The starting design was a 74-residue minibinder with four helices and a short strand, set against a lipid A biosynthesis acyltransferase from Bacillota. All structures and effects on binding described here were computed, not measured.

Target: MNNEWQYHVVKGISWLVCRLPYKLILLIGASLGPLYGVIAKKQKLRGIKNIKIGMNMNDEQAEALIEKLFKNLGRSVMEILYMPNLTKKFINEHIEMRGVEHLDNAIKEDKGVIVLTGHVGNWEWMGAALAAHGYPSTTIVKKQPNAQFTRFMNEYREMVGLDVFASGGNEIVSAAKALKKKKLLGFLADQDGYIHGLPVPFLGQPSSAVVGPATFAKKFGSPVVPIFTSRKPEGGHIVHILPPLHYNNSGDDDVDMYTLTEECVRVTEDFIREHPDEWIWFQHRWMTKMSEIVDYDKKLEIRERAHEKQ

Starting design: DALELKQDPELKKLSEIFNPQVDKTIEHQQQDIEEYGPGNGFFLFFHGILNNSPYLFAQLTKEDKEEIEEAEKQ

Predicted starting complex, target first:
């Protein structure tokens, strides 16, 4: 009844977009993206604030960067509408895979693989490219308030080999199942770790880091393979598959957990610094205050011990 | 066995860390939507696509999903 018309409108727009040449939809996206930034002023201001914090930029520099980000986000939204055209042939022509040997070698360790990624570039097309190259996956979701956009997104994910599973609160069981079967488990681990996270600076500022990747690496012995995507200037994307990280058992589990978490953060920071106009800067990445972190003083002691061993 | 994994103490502890973190992220996404009102169709469309992003993915078979769903009932 209520919002089903939204789904059909979006599908109609997507059909029209799919009739256009790829480079044209990118030009349209680059024009529409900044318009979203004008309408969503609070998100734009939050993004500018976060850029100044994370990149040590002044107002003029941060405004220039957020403008480039909105152009890229507009391109990504148009690319999502374009997904019915995202065939294996299209993927092979427009998406370059770099470092596949790192993923293949990690798979050969036969302990499952943890993919470390984030909300950089068009992560949906990154997933599609991985699926087309023999690494299909299931997106594990919680229920979202807007059912029609969720329906649209899930339908389009399924078109390109990315199915969807709503596990009803057992997301960690789903993750563990994949690794126990020696399969791939992926984290978009560029979000705030909240009160149970580890105090690891992010882009030079105090922050809480998620512990999922390191926890699973410890439990299953799985290598952590960083995979991120960046946009090519002429259109299309590069999927960067980077050398794996490993949990190293030194005899001090707290230090080993901190060390791997810090490495995961550093790899993510490095990619964002190389592609700063492609990360979702208006995320609440620094929302958890250090005073809110559970067992903060103990975690600081662990950090000191970890740094002494380095 | 999904049921066995559900009862694993270490995975239970991780769920207790993971669930509040994800819930907080979703709360912020909902606040962004509510601030612009239900009648702003352009904003809701663009915003809805950008904010409907994944946080976790895994290689699961149909059998795996069925096993996990059954474990959820217990």
């Amino acid at each position: 009844m209520n919002n089903e018309w939204q789904y059909h409108v979006v599908k109609g727009i997507s059909w029209l977009v799919c009739r256009l040449p790829y480079k044209l939809i990118l030009l349209i996206g680059a024009s529409l993206g900044p318009l979203y930034g004008v309408i969503a002023k609070k998100q734009k201001l939050r993004g500018i604030k976060n850029i100044k914090i994370g990149m040590n930029m002044n107002d003029e520099q941060a405004e220039a960067l957020i403008e480039k980000l909105f152009k890229n986000l507009g391109r990504s939204v148009m690319e999502i509408l374009y997904m019915p055209n995202l065939t294996k042939k299209f993927i092979n022509e427009h998406i370059e895979m770099r470092g596949v040997e790192h993923l293949d070698n990690a798979i050969k360790e036969d302990k499952g693989v943890i993919v470390l990624t984030g909300h950089v570039g068009n992560w949906e097309w990154m997933g599609a490219a991985l699926a087309a190259h023999g690494y299909p996956s299931t997106t594990i979701v919680k229920k979202q308030p807007n059912a029609q956009f969720t329906r649209f997104m899930n339908e389009y994910r399924e078109m390109v080999g990315l199915d969807v599973f709503a596990s009803g609160g057992n997301e960690i069981v789903s993750a563990a199942k994949a690794l126990k079967k020696k399969k791939l488990l992926g984290f978009l681990a560029d979000q705030d770790g909240y009160i149970h996270g580890l105090p690891v600076p992010f882009l030079g500022q105090p922050s809480s880091a998620v512990v999922g990747p390191a926890t699973f690496a410890k439990k299953f012995g799985s290598p952590v393979v960083p995979i991120f995507t960046s946009r090519k200037p002429e259109g299309g994307h590069i999927v960067h598959i980077l050398p794996p990280l490993h949990y190293n058992n030194s005899g001090d589990d707290d230090v080993d957990m901190y060390t791997l978490t810090e490495e995961c953060v550093r790899v993510t920071e490095d990619f964002i610094r190389e592609h700063p106009d492609e990360w979702i800067w208006f995320q609440h990445r620094w929302m958890t205050k250090m005073s809110e972190i559970v067992d903060y003083d103990k975690k600081l002691e662990i950090r000191e011990r970890a740094h002494e061993k380095q | 066995d999904a049921l066995e994994l559900k009862q694993d103490p270490e995975l239970k502890k991780l769920s207790e860390i993971f669930n509040p973190q994800v819930d907080k992220t979703i709360e912020h996404q909902q606040q962004d939507i509510e601030e612009y009102g239900p009648g702003n169709g352009f904003f809701l469309f663009f915003h809805g696509i950008l904010n409907n992003s994944p946080y976790l993915f895994a290689q699961l078979t149909k059998e795996d999903k069925e096993e996990i769903e059954e474990a959820e009932k217990q």

The binder's first two helices lay against target I172, A176 and F216, with the second running on past Y194 toward R46. Helix 3 met a hydrophobic surface around target Y36 and V77. A loop passed target H119 and W123 and led into the strand, which paired with the target backbone at T138, I140 and G186. Helix 4 rested on target F165.

The first candidate, E16S in helix 2, was predicted to perform on par with the starting design. The glutamate had only grazed target H196, and serine found no steady partner, suggesting that this side chain contributed little. The edit was not kept.

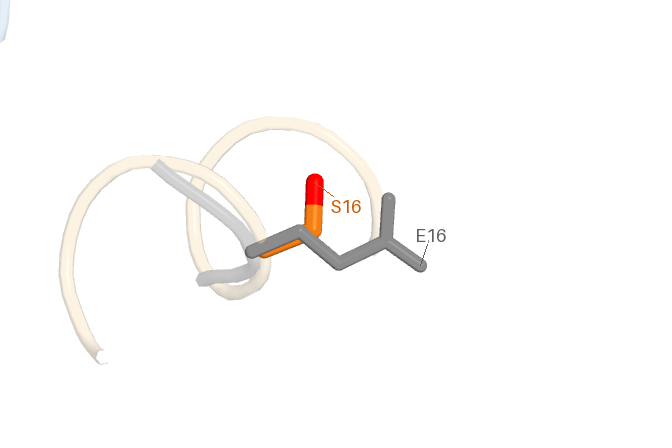
E16S, with the old side chain gray and the new one orange; target residues, blue in close-ups, are too distant to be drawn here. Only one of the repeated predictions is pictured each time, with dashes for its possible hydrogen bonds; the text counts only contacts that most of the models share.

After D1N, E4P and L5V at the N-terminal end and I68V in helix 4, the binder was expected to bind more loosely. Binder E4 lost its salt bridge to target K180, and L5 its packing on target A176 and K177, while V68 still reached target F165 and S174. The cost probably lay in helix 1, although no edit was tested alone.

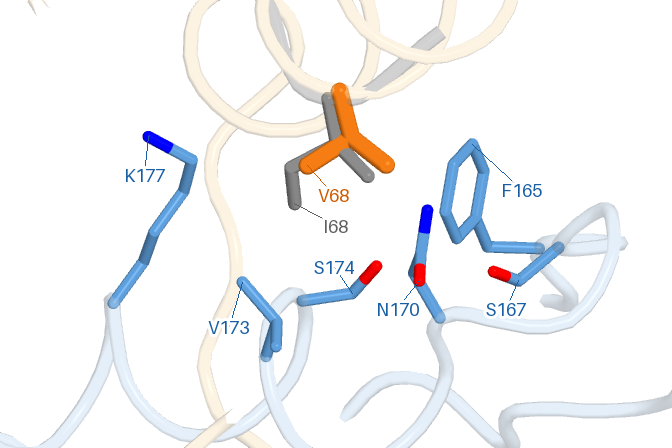
I68V with target F165, S174, K177 and their neighbours.

For E35K in helix 2, with P54L, L56N and L60D in and around the strand, the model expected binding to fall sharply. The pose shifted, and the backbone hydrogen bonds from binder positions 55 and 56 to target L188 and I140 disappeared. Both original leucines had packed on target I140, so making them polar may have unseated the strand.

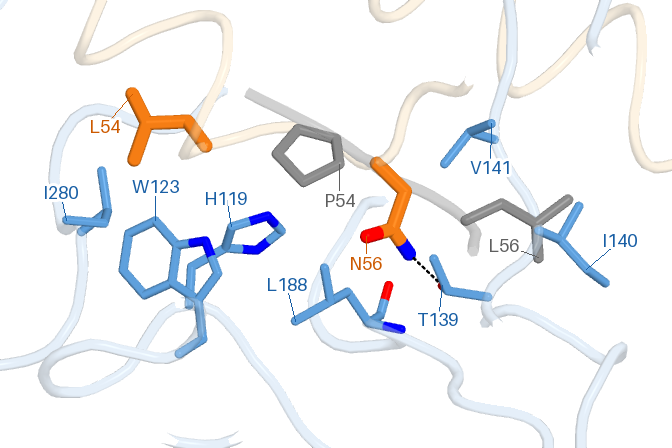
L56N and P54L near target W123, I140 and L188, with the old binder laid onto the new pose.

The candidate with S15G and P20Y in helix 2, L56D in the strand and E72P in helix 4 looked, in the model, like a worse binder than the best design so far. Binder D56 kept the backbone pairing with target I140 but no longer packed on I140, E171 or L185, and P72 lost touch with the target. A charge in that largely hydrophobic spot was a plausible cause, as were glycine and proline in helices.

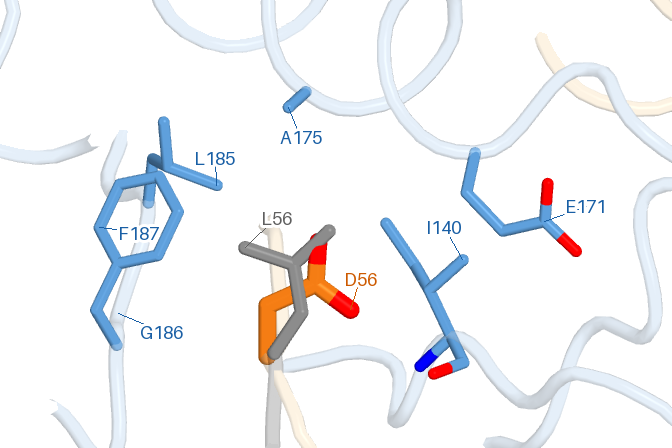
L56D among target I140, E171, L185 and F187.

Computation for L14D and K24E in helix 2, Y55E before the strand and A71N in helix 4 gave much weaker binding. No reliable pose emerged, so the new contacts were unknown. Binder L14 had sat against target I172, T215 and F216, a patch that would presumably suit aspartate poorly, but the other edits may have shared the blame.

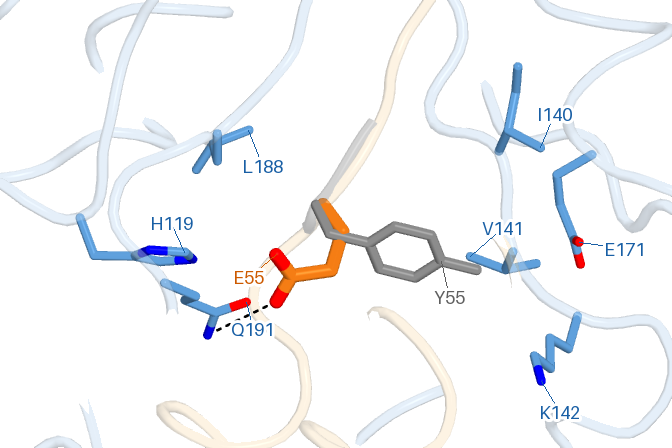
Y55E with target K142, E171, L188 and their neighbours.

The predicted effect of Q30Y in helix 2, L50Q in helix 3, P54W in the loop and L56A in the strand was to weaken binding. Binder Q50 gave up the leucine's packing on target Y36 and V77, and A56 retained only its backbone pairing. Binder W54 reached target E124, T139 and R157 but lost the backbone hydrogen bond to H119. Its added surface apparently could not offset the losses.

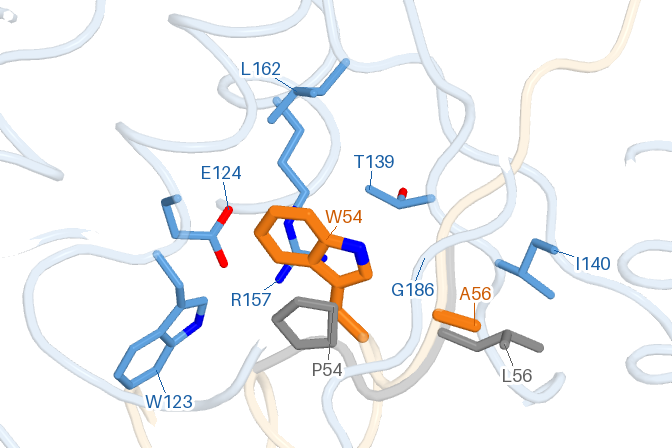
P54W and L56A near target W123, E124, I140 and R157.

Against the target, K6V in helix 1 was predicted to perform about as well as the best design so far. Valine packed on target V173 as lysine had, suggesting that the charge was dispensable. The starting design stayed in place.

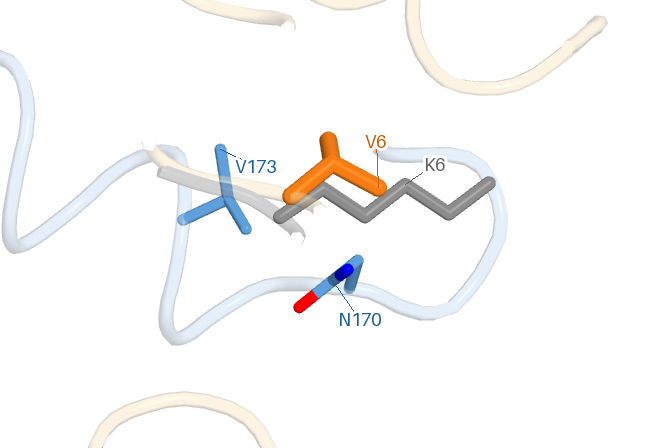
K6V beside target N170 and V173.

After K6N and L14T in the first two helices, P54Y in the loop and A58L in the strand, the binder was expected to hold on more loosely. Binder T14 no longer reached target T215, and nearby L11 came off target F216. The larger Y54 and L58 both gained contacts, including target R157 and I140 respectively. Thinner hydrophobic packing by helix 2 or crowding around the strand could have been responsible.

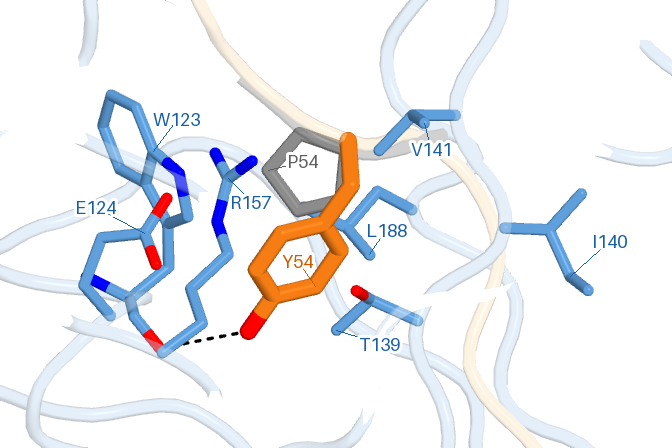
P54Y among target W123, E124, R157 and L188.

For Y36D, in the binder loop after helix 2, the model expected binding to rise. Tyrosine had simply packed on target A40; aspartate kept that contact and hydrogen-bonded to target Q43, which binder D32 stopped doing. A small acidic residue may also have suited the positive charge of nearby target K41, K42 and R46. This candidate became the best design so far, and Y36D was carried forward.

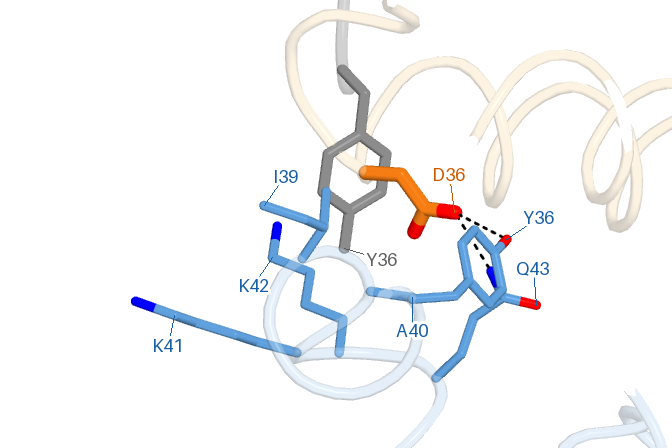
Binder Y36D beside target A40, K41, K42 and Q43.

The S53T candidate, edited in the loop before the strand, looked in the model like neither a better nor a worse binder than the best design so far. In that design serine only brushed target H119 and W123, whereas threonine packed on both. The extra methyl group brought no evident benefit, and the candidate was set aside.

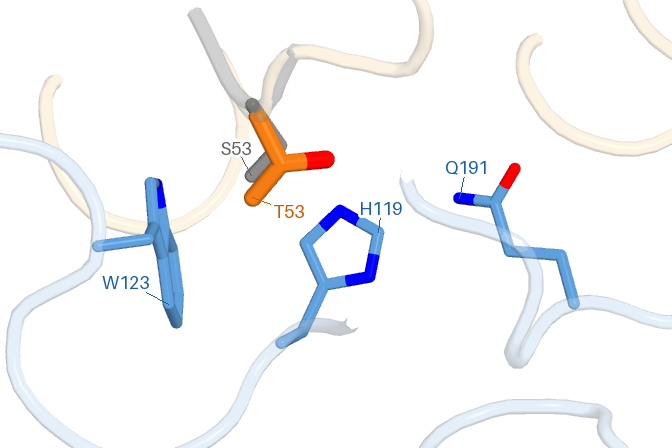
S53T with target H119, W123 and Q191.

Computation for F18H and T25R in helix 2, G48N in helix 3 and S53T gave tighter binding. Binder H18 preserved the ring's packing on target E171 and I172 and added a hydrogen bond to E171. Where T25 had hardly reached the target, the longer R25 hydrogen-bonded to target H119 and Q191. Binder N48 settled on target F149, and T53 again on H119 and W123. The new polar pairings plausibly helped, but only S53T had been tried alone, to no clear effect. All four edits were carried forward.

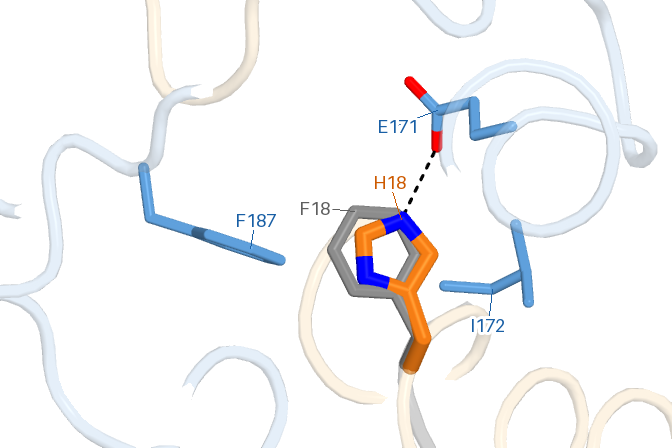
F18H beside target E171, I172 and F187.

What E10K, at the start of helix 2, did to predicted binding was weaken it greatly. Glutamate had formed a salt bridge with target K219, while lysine made no lasting contact, and binder L11 also slipped off target F216. As a lone edit, this was good evidence that the charge facing target K219 mattered, probably through both lost attraction and new repulsion.

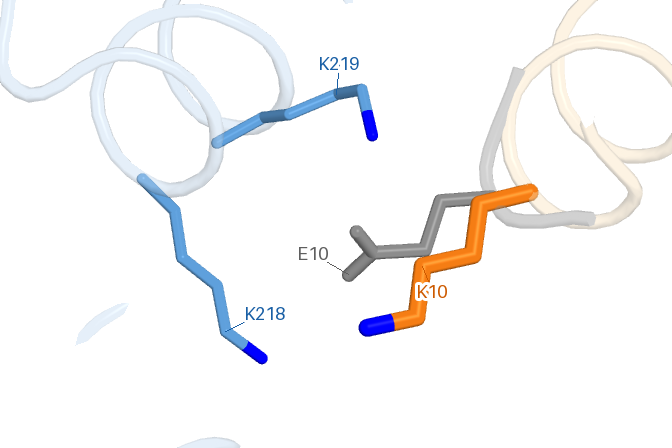
E10K near target K218 and K219.

The candidate with D8T in the loop after helix 1 and V22L, K24R and I26A in helix 2 was predicted to perform far worse than the best design so far. Binder T8 could not keep the salt bridge to target K219, L22 and A26 largely withdrew from target K142, and R24 lost target M287. This again fitted a need for acidic partners at target K219, without isolating it.

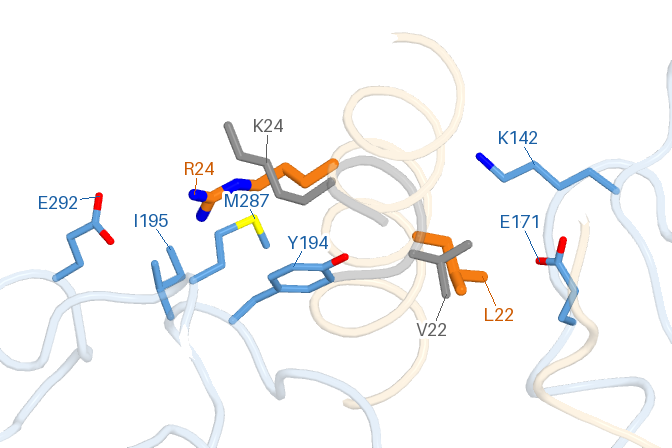
K24R and V22L near target K142, Y194 and M287.

After D23W and K24R in helix 2, L50M in helix 3 and A58L in the strand, the binder was expected to bind far more loosely. Binder W23 forfeited the salt bridge to target K142, and H18 lost its hydrogen bond to target E171. Binder R24 and M50 kept their predecessors' partners, while L58 pressed against target T138, I140 and S174. Lost polar pairings or crowding at the strand may have explained the drop.

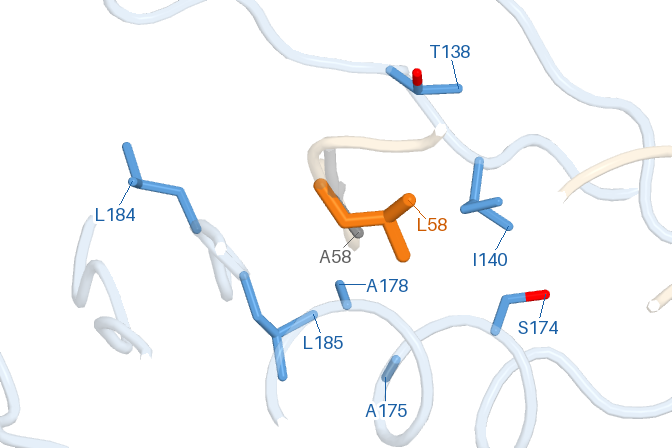
A58L among target T138, I140, S174 and L185.

The best design overall carried F18H, T25R, Y36D, G48N and S53T. It was predicted to bind far better than the start, and its interface was modelled with confidence.

Final design: DALELKQDPELKKLSEIHNPQVDKRIEHQQQDIEEDGPGNGFFLFFHNILNNTPYLFAQLTKEDKEEIEEAEKQ

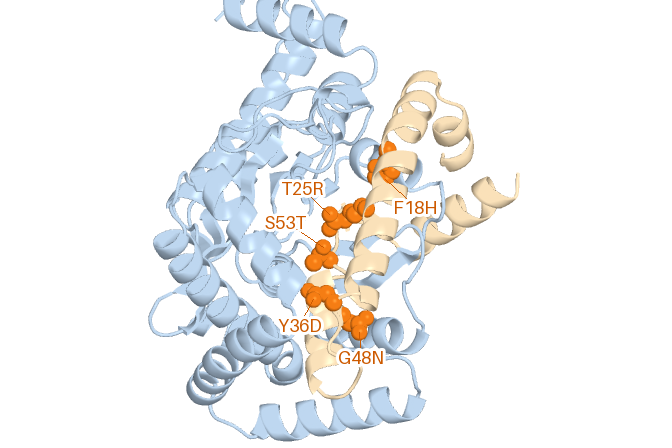
The final complex, with the target pale blue, the binder pale orange and the side chains that differ from the start as orange spheres.

The predictions favored acidic binder residues facing the target's lysines: E10 most clearly, and probably D8, at K219; D23 at K142; and D36 near K41 and K42. They also favored, as a group, hydrogen-bonding H18 and R25 toward target E171, H119 and Q191, together with N48 and T53. Hydrophobic packing came from binder L5, L11, L14, L50, L56 and L60 and from the phenylalanines of helix 3, though L11 and those rings were never edited. Binder positions 6 and 16 tolerated valine and serine respectively. The clearest thing to avoid was a positive charge at binder position 10. On the less direct evidence of combined edits, the predictions also disfavored shrinking the interface leucines or making them polar, putting proline or glycine into the contacting helices, and replacing binder P54 or A58 with bulkier residues, even where that added contacts.